# Replacements in a nanobody designed against a peptidylprolyl isomerase

The target was a eukaryotic peptidylprolyl isomerase, possibly a single domain of it.

Target sequence: MRLTRSPSPPARTPPPRAPQVPGLKTTYEILKPGQGGTAITKGSQGTLHATGVVKESGGVRKKFWSTKDPGQQPFTCQYGVGQVITGWDQGCLGMTVGEERKLTIPADEGYGAKGFPAWGIPPGATLEFTLECLKIQ

Starting nanobody, numbered sequentially along the chain: QLQLQESGPGLVKPSETLSLTCTVSGGSVSTRGLAWGWIRQPPGKGLEWIGHISSREITDYEPSLENRVTISVDTSKNQFSLKLSSVTAADTAVYYCARYQIPSLGYHRGQGTLVTVSS

In silico complex, binder last:
């Protein structure tokens, strides 16, 4: 006995949740793929453009800093070694030159309960960084 | 190469104002995305953050000190300074000036200068 059914339209799936950086609450979204090849790994020195915003309730975003602003320059550090806030330090691993990546960094992995008010980062702020990988050394 | 050099009197009398200057070379105090700060280490104790000032002259001070602390910038001399009023023996410490940079956790600091509060 064979049952034939008209195929149902495929159920709409919800959009996938942005993946978490392994071991963190920080999430990432690749906005533009990189060239491949050499990637940022632990101990790599990488140079990025970055734009940081405070993510506020209701979808409001306030820019607090950008390497693209007049008088700024790309930012260089070592990754995976704790030189920068945790969400950056781990969230940039795996980037290749030309990649654009957005990190959403909760306070615990950013500037914490204190924030950094002198830079416009209030206590407990969630931060978003849009990053462009320019150079890996 | 960035260098920070503390200067000021090494001895301050109780109730007077401690005044230190940090001279910056290899960078500018006006650079956006930086903050300039003061940290101290009393004898036998850990490092204590005093406060910092951004290039937009927005200050943030340790709450227990905020009524006695002023941090300011002099762009013409490429310097920033600390004034700590009404000092007591508890303010004896090695004082360090420091540079903070987004998104770094750490800071670059000077060699430090001992300030003793004594009659």
């Amino acid at each position: 006995m064979r049952l034939t059914r008209s195929p149902s339209p495929p159920a709409r799936t919800p959009p996938p949740r942005a993946p978490q950086v392994p071991g963190l609450k920080t999430t990432y979204e690749i906005l533009k793929p990189g060239q491949g090849g050499t990637a940022i790994t632990k101990g790599s020195q990488g140079t990025l453009h970055a734009t940081g915003v405070v993510k506020e309730s209701g979808g409001v975003r306030k820019k607090f800093w950008s390497t693209k602003d007049p008088g700024q320059q790309p930012f260089t550090c070592q990754y995976g070694v704790g030189q920068v806030i945790t969400g950056w330090d781990q969230g940039c691993l795996g980037m290749t030159v030309g990649e654009e990546r957005k990190l959403t960094i909760p306070a615990d992995e950013g500037y914490g309960a204190k924030g950094f008010p002198a830079w416009g980062i209030p206590p407990g702020a969630t931060l978003e960084f849009t990053l462009e990988c320019l150079k890996i050394q | 190469q960035l260098q920070l050099q503390e200067s000021g009197p090494g001895l301050v009398k109780p109730s007077e104002t401690l005044s230190l200057t940090c001279t910056v070379s290899g960078g500018s105090v006006s650079t956006r995305g930086l903050a300039w700060g003061w940290i101290r280490q009393p004898p036998g104790k850990g490092l204590e953050w005093i406060g910092h000032i951004s290039s937009r002259e927005i200050t943030d001070y340790e709450p227990s000190l905020e009524n006695r602390v002023t941090i300011s910038v002099d762009t013409s001399k490429n310097q920033f300074s600390l004034k700590l009023s009404s000092v007591t023996a508890a303010d004896t410490a090695v004082y360090y000036c420091a540079r903070y940079q987004i998104p770094s956790l750490g800071y670059h600091r000077g060699q430090g200068t001992l300030v003793t509060v004594s009659s």

All structures and binding outcomes described here were computed, and none was measured.

## Round 1: L105→R

The replacement L105→R in the binder's CDR3 was predicted to be advantageous and gave the current lead. Arginine kept leucine's backbone hydrogen bond with target Q83 and its contact with V84, but exchanged packing against I85 for a hydrogen bond to T86. Binder S104 also gained a backbone hydrogen bond to target Y111. These polar contacts may have contributed in this setting.

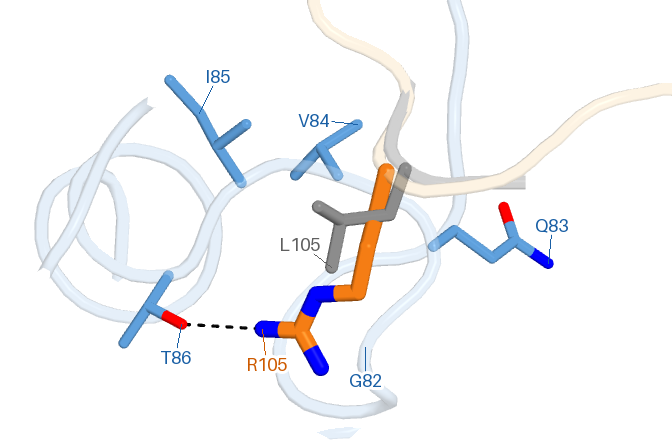
Binder L105→R beside target Q83, V84, I85 and T86, with the old side chain gray, the new one orange and target residues blue. Throughout, dashed lines are the polar contacts of just the one model drawn; the text goes by what most predictions agree on, which may be fewer bonds.

## Round 2: S104→R

With S104→R in CDR3, the modelled interaction got stronger, and the replacement was carried forward. Serine's backbone hydrogen bond to target Y111 disappeared, while arginine lay against target F75 and hydrogen-bonded to the T76 backbone. Its length and polar tip probably let it engage this strand.

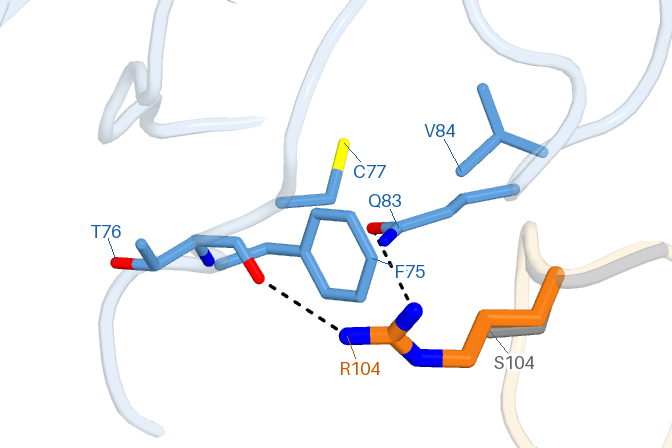
Binder S104→R near target F75, T76 and C77.

## Round 3: R105→K

Binder R105→K was predicted to be tolerated without benefit, so the current lead stood. Lysine reproduced the backbone hydrogen bond with target Q83 and the packing against V84. Arginine showed no steady bond to target T86 in this lead, leaving the two cationic residues with matching contacts.

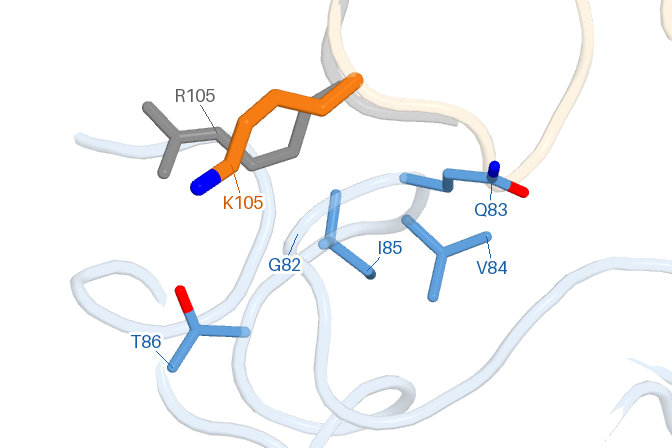
Binder R105→K alongside target Q83, V84 and T86.

## Round 4: A35→V

The CDR1 replacement A35→V was predicted to destabilize the complex severely and was discarded. Like alanine, valine touched target F116 and W119. However, the backbone hydrogen bond to W119 shifted from binder L34 to G33, and binder S54 lost its hold on target A118. The branched side chain apparently needed more room than this aromatic surface allowed.

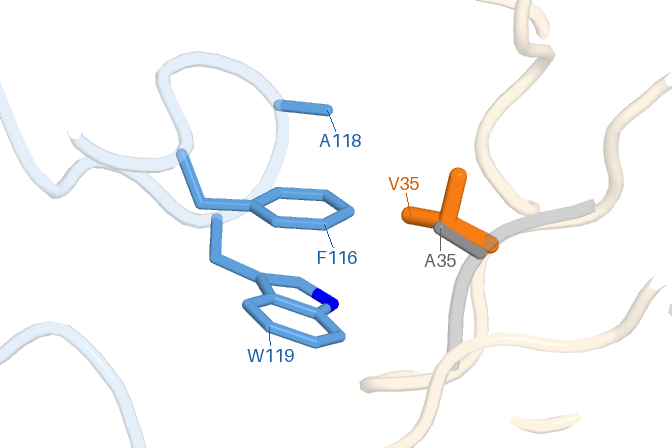
Binder A35→V with target F116, A118 and W119.

## Round 5: P103→W

A variant carrying P103→W in CDR3 was predicted to bind worse and was not kept. Proline had rested against target F75, V84, I85 and W88. Tryptophan gave up packing with V84 and I85, reached W65 and F129, and added a backbone hydrogen bond to Y111 alongside that with I85. Its bulk may have fitted this hydrophobic target pocket poorly.

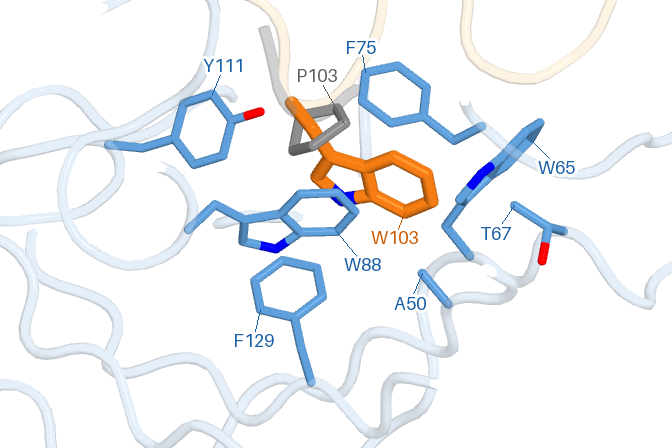
Binder P103→W among target W65, F75, W88, Y111 and F129.

## Round 6: L34→V and I58→V

Together, L34→V in CDR1 and I58→V in CDR2 weakened the modelled interaction, and neither was retained. Binder residue 34 still bonded through its backbone to target W119, and residue 58 still touched target A118. The contacts did not explain the decline or identify the replacement responsible.

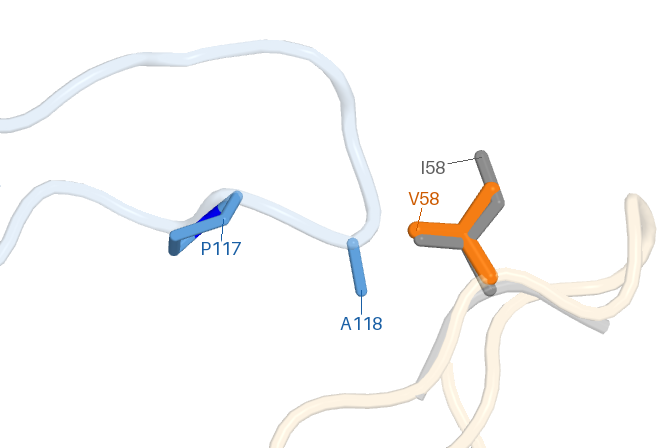
Binder I58→V next to target P117 and A118.

## Round 7: E57→G and R104→M

The binder pair E57→G and R104→M was predicted to be damaging and was dropped. Position 57 in CDR2 had no persistent target contact in either form. Methionine kept the contact with target F75, added Q83 and bonded through its backbone to Y111, but lost arginine's hydrogen bond to T76. Either that loss or a more flexible CDR2 could have been responsible.

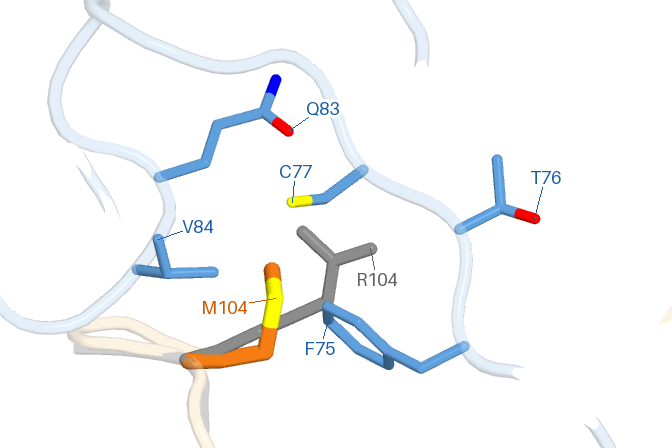
Binder R104→M near target F75, T76 and Q83.

## Round 8: S54→R

After S54→R in CDR2, the nanobody was predicted to bind far worse, so serine stayed. Serine had touched target A118 and hydrogen-bonded to its backbone, whereas arginine leaned on W119. Binder L34, A35 and I58 lost contacts with target W119, F116 and A118, respectively. New contacts appeared elsewhere, including binder W49 with target A118, suggesting that the long side chain had forced a shift in pose.

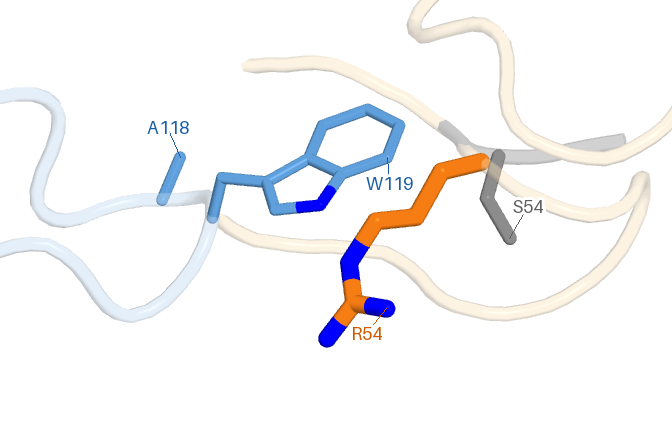
Binder S54→R by target A118 and W119, with the old binder superimposed on the new pose.

## Round 9: R104→A and R105→S

Combining R104→A and R105→S in the binder was predicted to destabilize the complex, and both arginines remained. Alanine lost the contacts with target F75 and T76, making only a backbone hydrogen bond to Y111. Serine preserved those with target Q83 and V84 and added a hydrogen bond to the G82 backbone. Position 104 was thus the likelier cause, although it was not isolated.

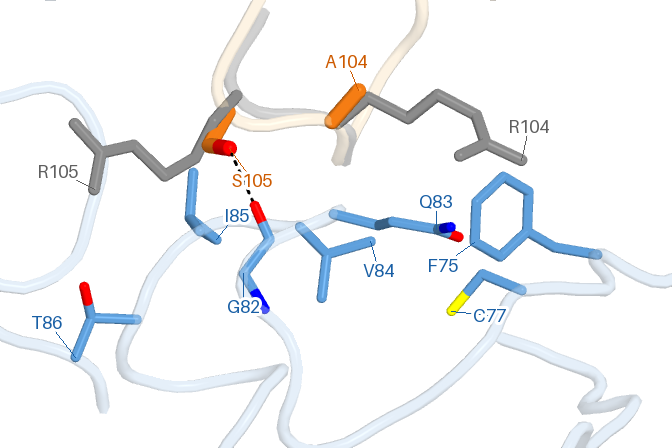
Binder R104→A and R105→S with target F75, G82, Q83 and V84.

## Round 10: H52→F and P103→L

The modelled interaction got weaker with H52→F in CDR2 and P103→L in CDR3, leaving the current lead unchanged. Phenylalanine kept histidine's contact with target F116 and added A118. Leucine retained proline's contacts, reached target W65 and F129, and gained a backbone hydrogen bond to Y111. These additions offered no clear explanation for the result.

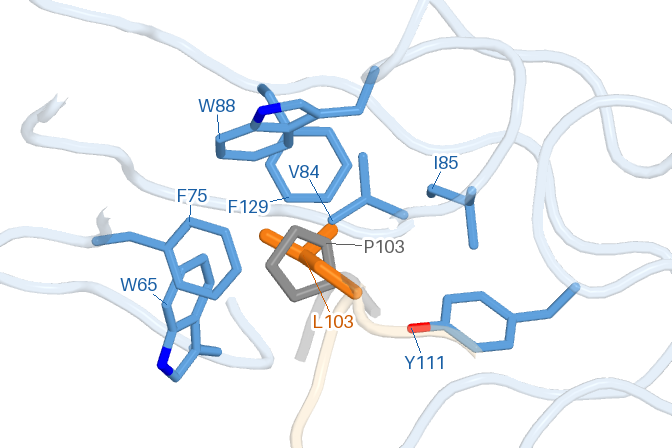
Binder P103→L among target W65, F75, W88 and F129.

## Round 11: P103→G

Binder P103→G left predicted binding about the same and was not adopted. Glycine lost all of proline's packing in the pocket, but kept the backbone hydrogen bond with target I85 and gained another to Y111. Unlike proline, glycine has a backbone NH to donate, and the new bond may have offset the lost packing.

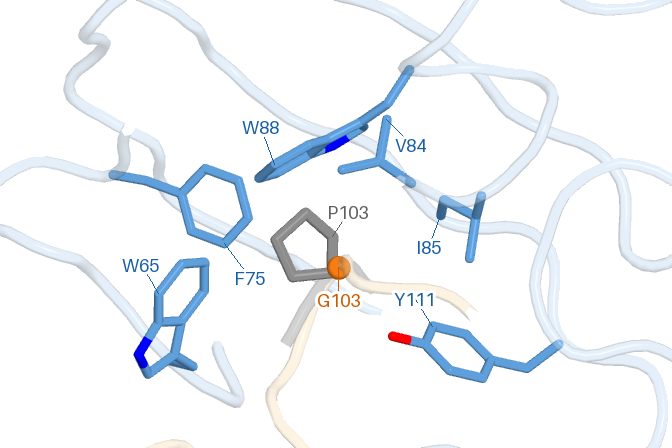
Binder P103→G with target F75, I85, W88 and Y111.

## Round 12: I102→M and P103→V

The CDR3 replacements I102→M and P103→V were predicted to stabilize the complex, and both entered the current lead. Methionine met target F64, W65 and W119, as isoleucine had. Valine lost proline's contact with target V84 but kept the rest, reached W65 and F129, and formed the backbone hydrogen bond to Y111. Binder R105 also settled against target Q83. Valine plausibly combined backbone bonding with a comfortable fit, although neither replacement was tested alone.

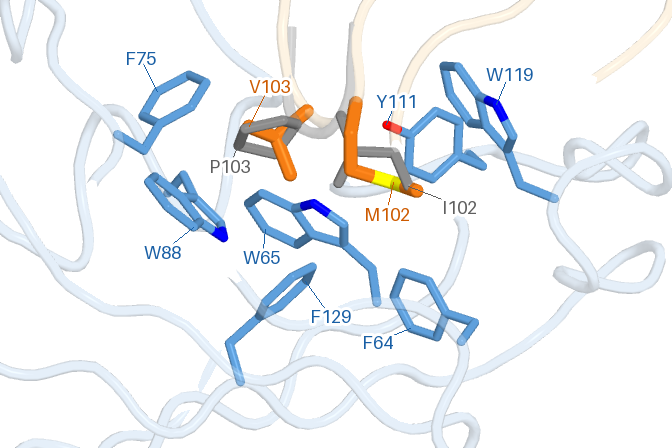
Binder I102→M and P103→V amid target F64, W65, Y111, W119 and F129.

## Round 13: M102→V and R105→L

Binder M102→V with R105→L was predicted to be tolerated but brought no gain, so the current lead was retained. Valine touched the same target aromatic residues as methionine. Leucine lost arginine's hydrogen bonds to target T86 and the V84 backbone, both present in this lead, but gained packing against I85, which may have compensated.

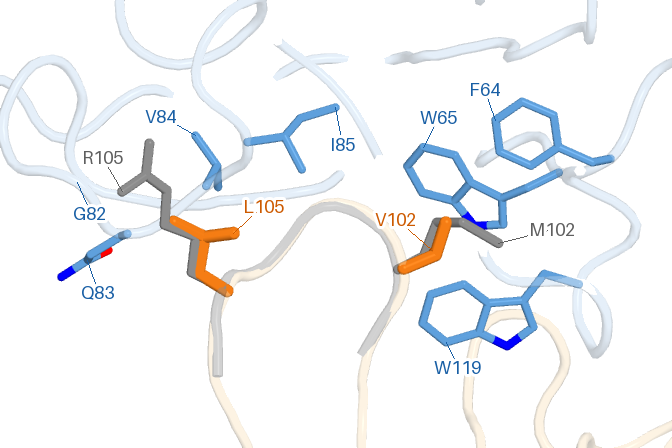
Binder M102→V and R105→L with target F64, W65, V84, I85 and W119.

## Round 14: V103→I

The modelled interaction was essentially unchanged by binder V103→I, and valine stayed. Isoleucine preserved all of valine's contacts and also touched target V84. The pocket apparently accommodated the extra carbon without benefiting from it.

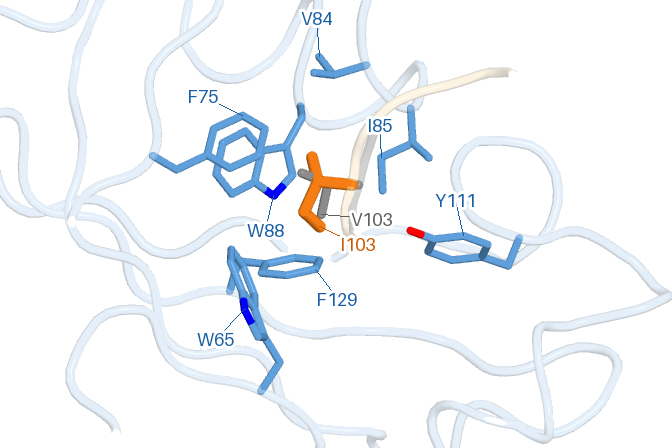
Binder V103→I among target F75, V84, I85 and W88.

## Round 15: V103→W

Binder V103→W was predicted to be damaging and was set aside. Tryptophan kept the backbone hydrogen bonds with target I85 and Y111, but traded packing against I85 for F64. Binder R32 also lost its backbone hydrogen bond to target Q72. As in round 5, the indole ring was probably too large to sit well.

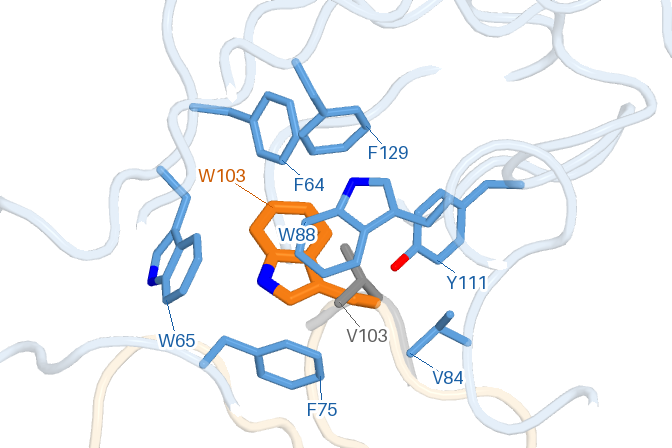
Binder V103→W among target F64, W65, F75, W88 and F129.

## Round 16: R105→L

With R105→L alone, the nanobody was predicted to bind about equally well, and arginine was kept. Hydrogen bonds to target V84 and T86 again gave way to packing against I85, while the backbone bond with Q83 persisted. Arginine's advantage in round 1 therefore seemed to depend on the surrounding CDR3 sequence. Comparison with round 13 also suggested that binder M102→V had little effect.

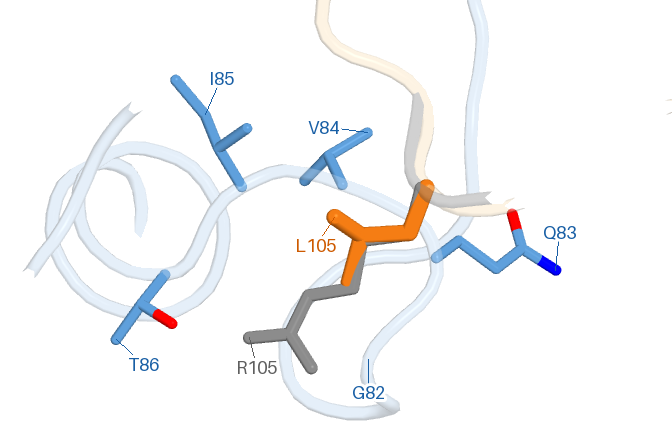
Binder R105→L alongside target Q83, V84, I85 and T86.

## Final design and what the predictions favored

The best design came from round 12 and carried I102→M, P103→V, S104→R and L105→R. It was predicted to bind far better than the starting nanobody, with a confidently modelled interface.

Final sequence: QLQLQESGPGLVKPSETLSLTCTVSGGSVSTRGLAWGWIRQPPGKGLEWIGHISSREITDYEPSLENRVTISVDTSKNQFSLKLSSVTAADTAVYYCARYQMVRRGYHRGQGTLVTVSS

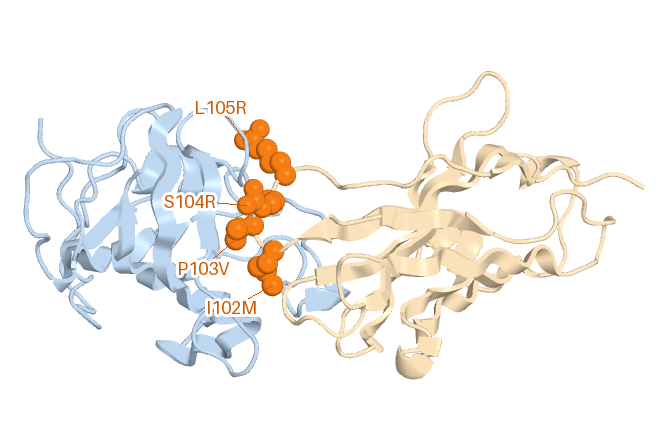
The whole final complex, with the target pale blue, the binder pale orange and side chains that differ from the start as orange spheres.

The predictions favored a CDR3 whose backbone bonded to target Q83, I85 and Y111. Binder position 103 suited a compact, branched hydrophobic residue, valine or isoleucine, in the pocket lined by target W65, F75, W88 and F129. Binder position 102 accepted methionine or valine against target F64, W65 and W119. Arginine was preferred at binder position 104, where it reached target F75 and T76, while position 105 tolerated arginine, lysine or leucine, depending on context.

In CDR1 and CDR2, the predictions favored keeping the small binder residues A35 and S54 against the target surface formed by F116, A118 and W119. Binder L34, H52, I58 and CDR3 residue Y100 also met that surface, and binder D60 formed a salt bridge with target K114 whose contribution was untested. The changes to avoid were above all the bulkier replacements at binder positions 35 and 54, followed by tryptophan at 103 and, less certainly, removal of R104.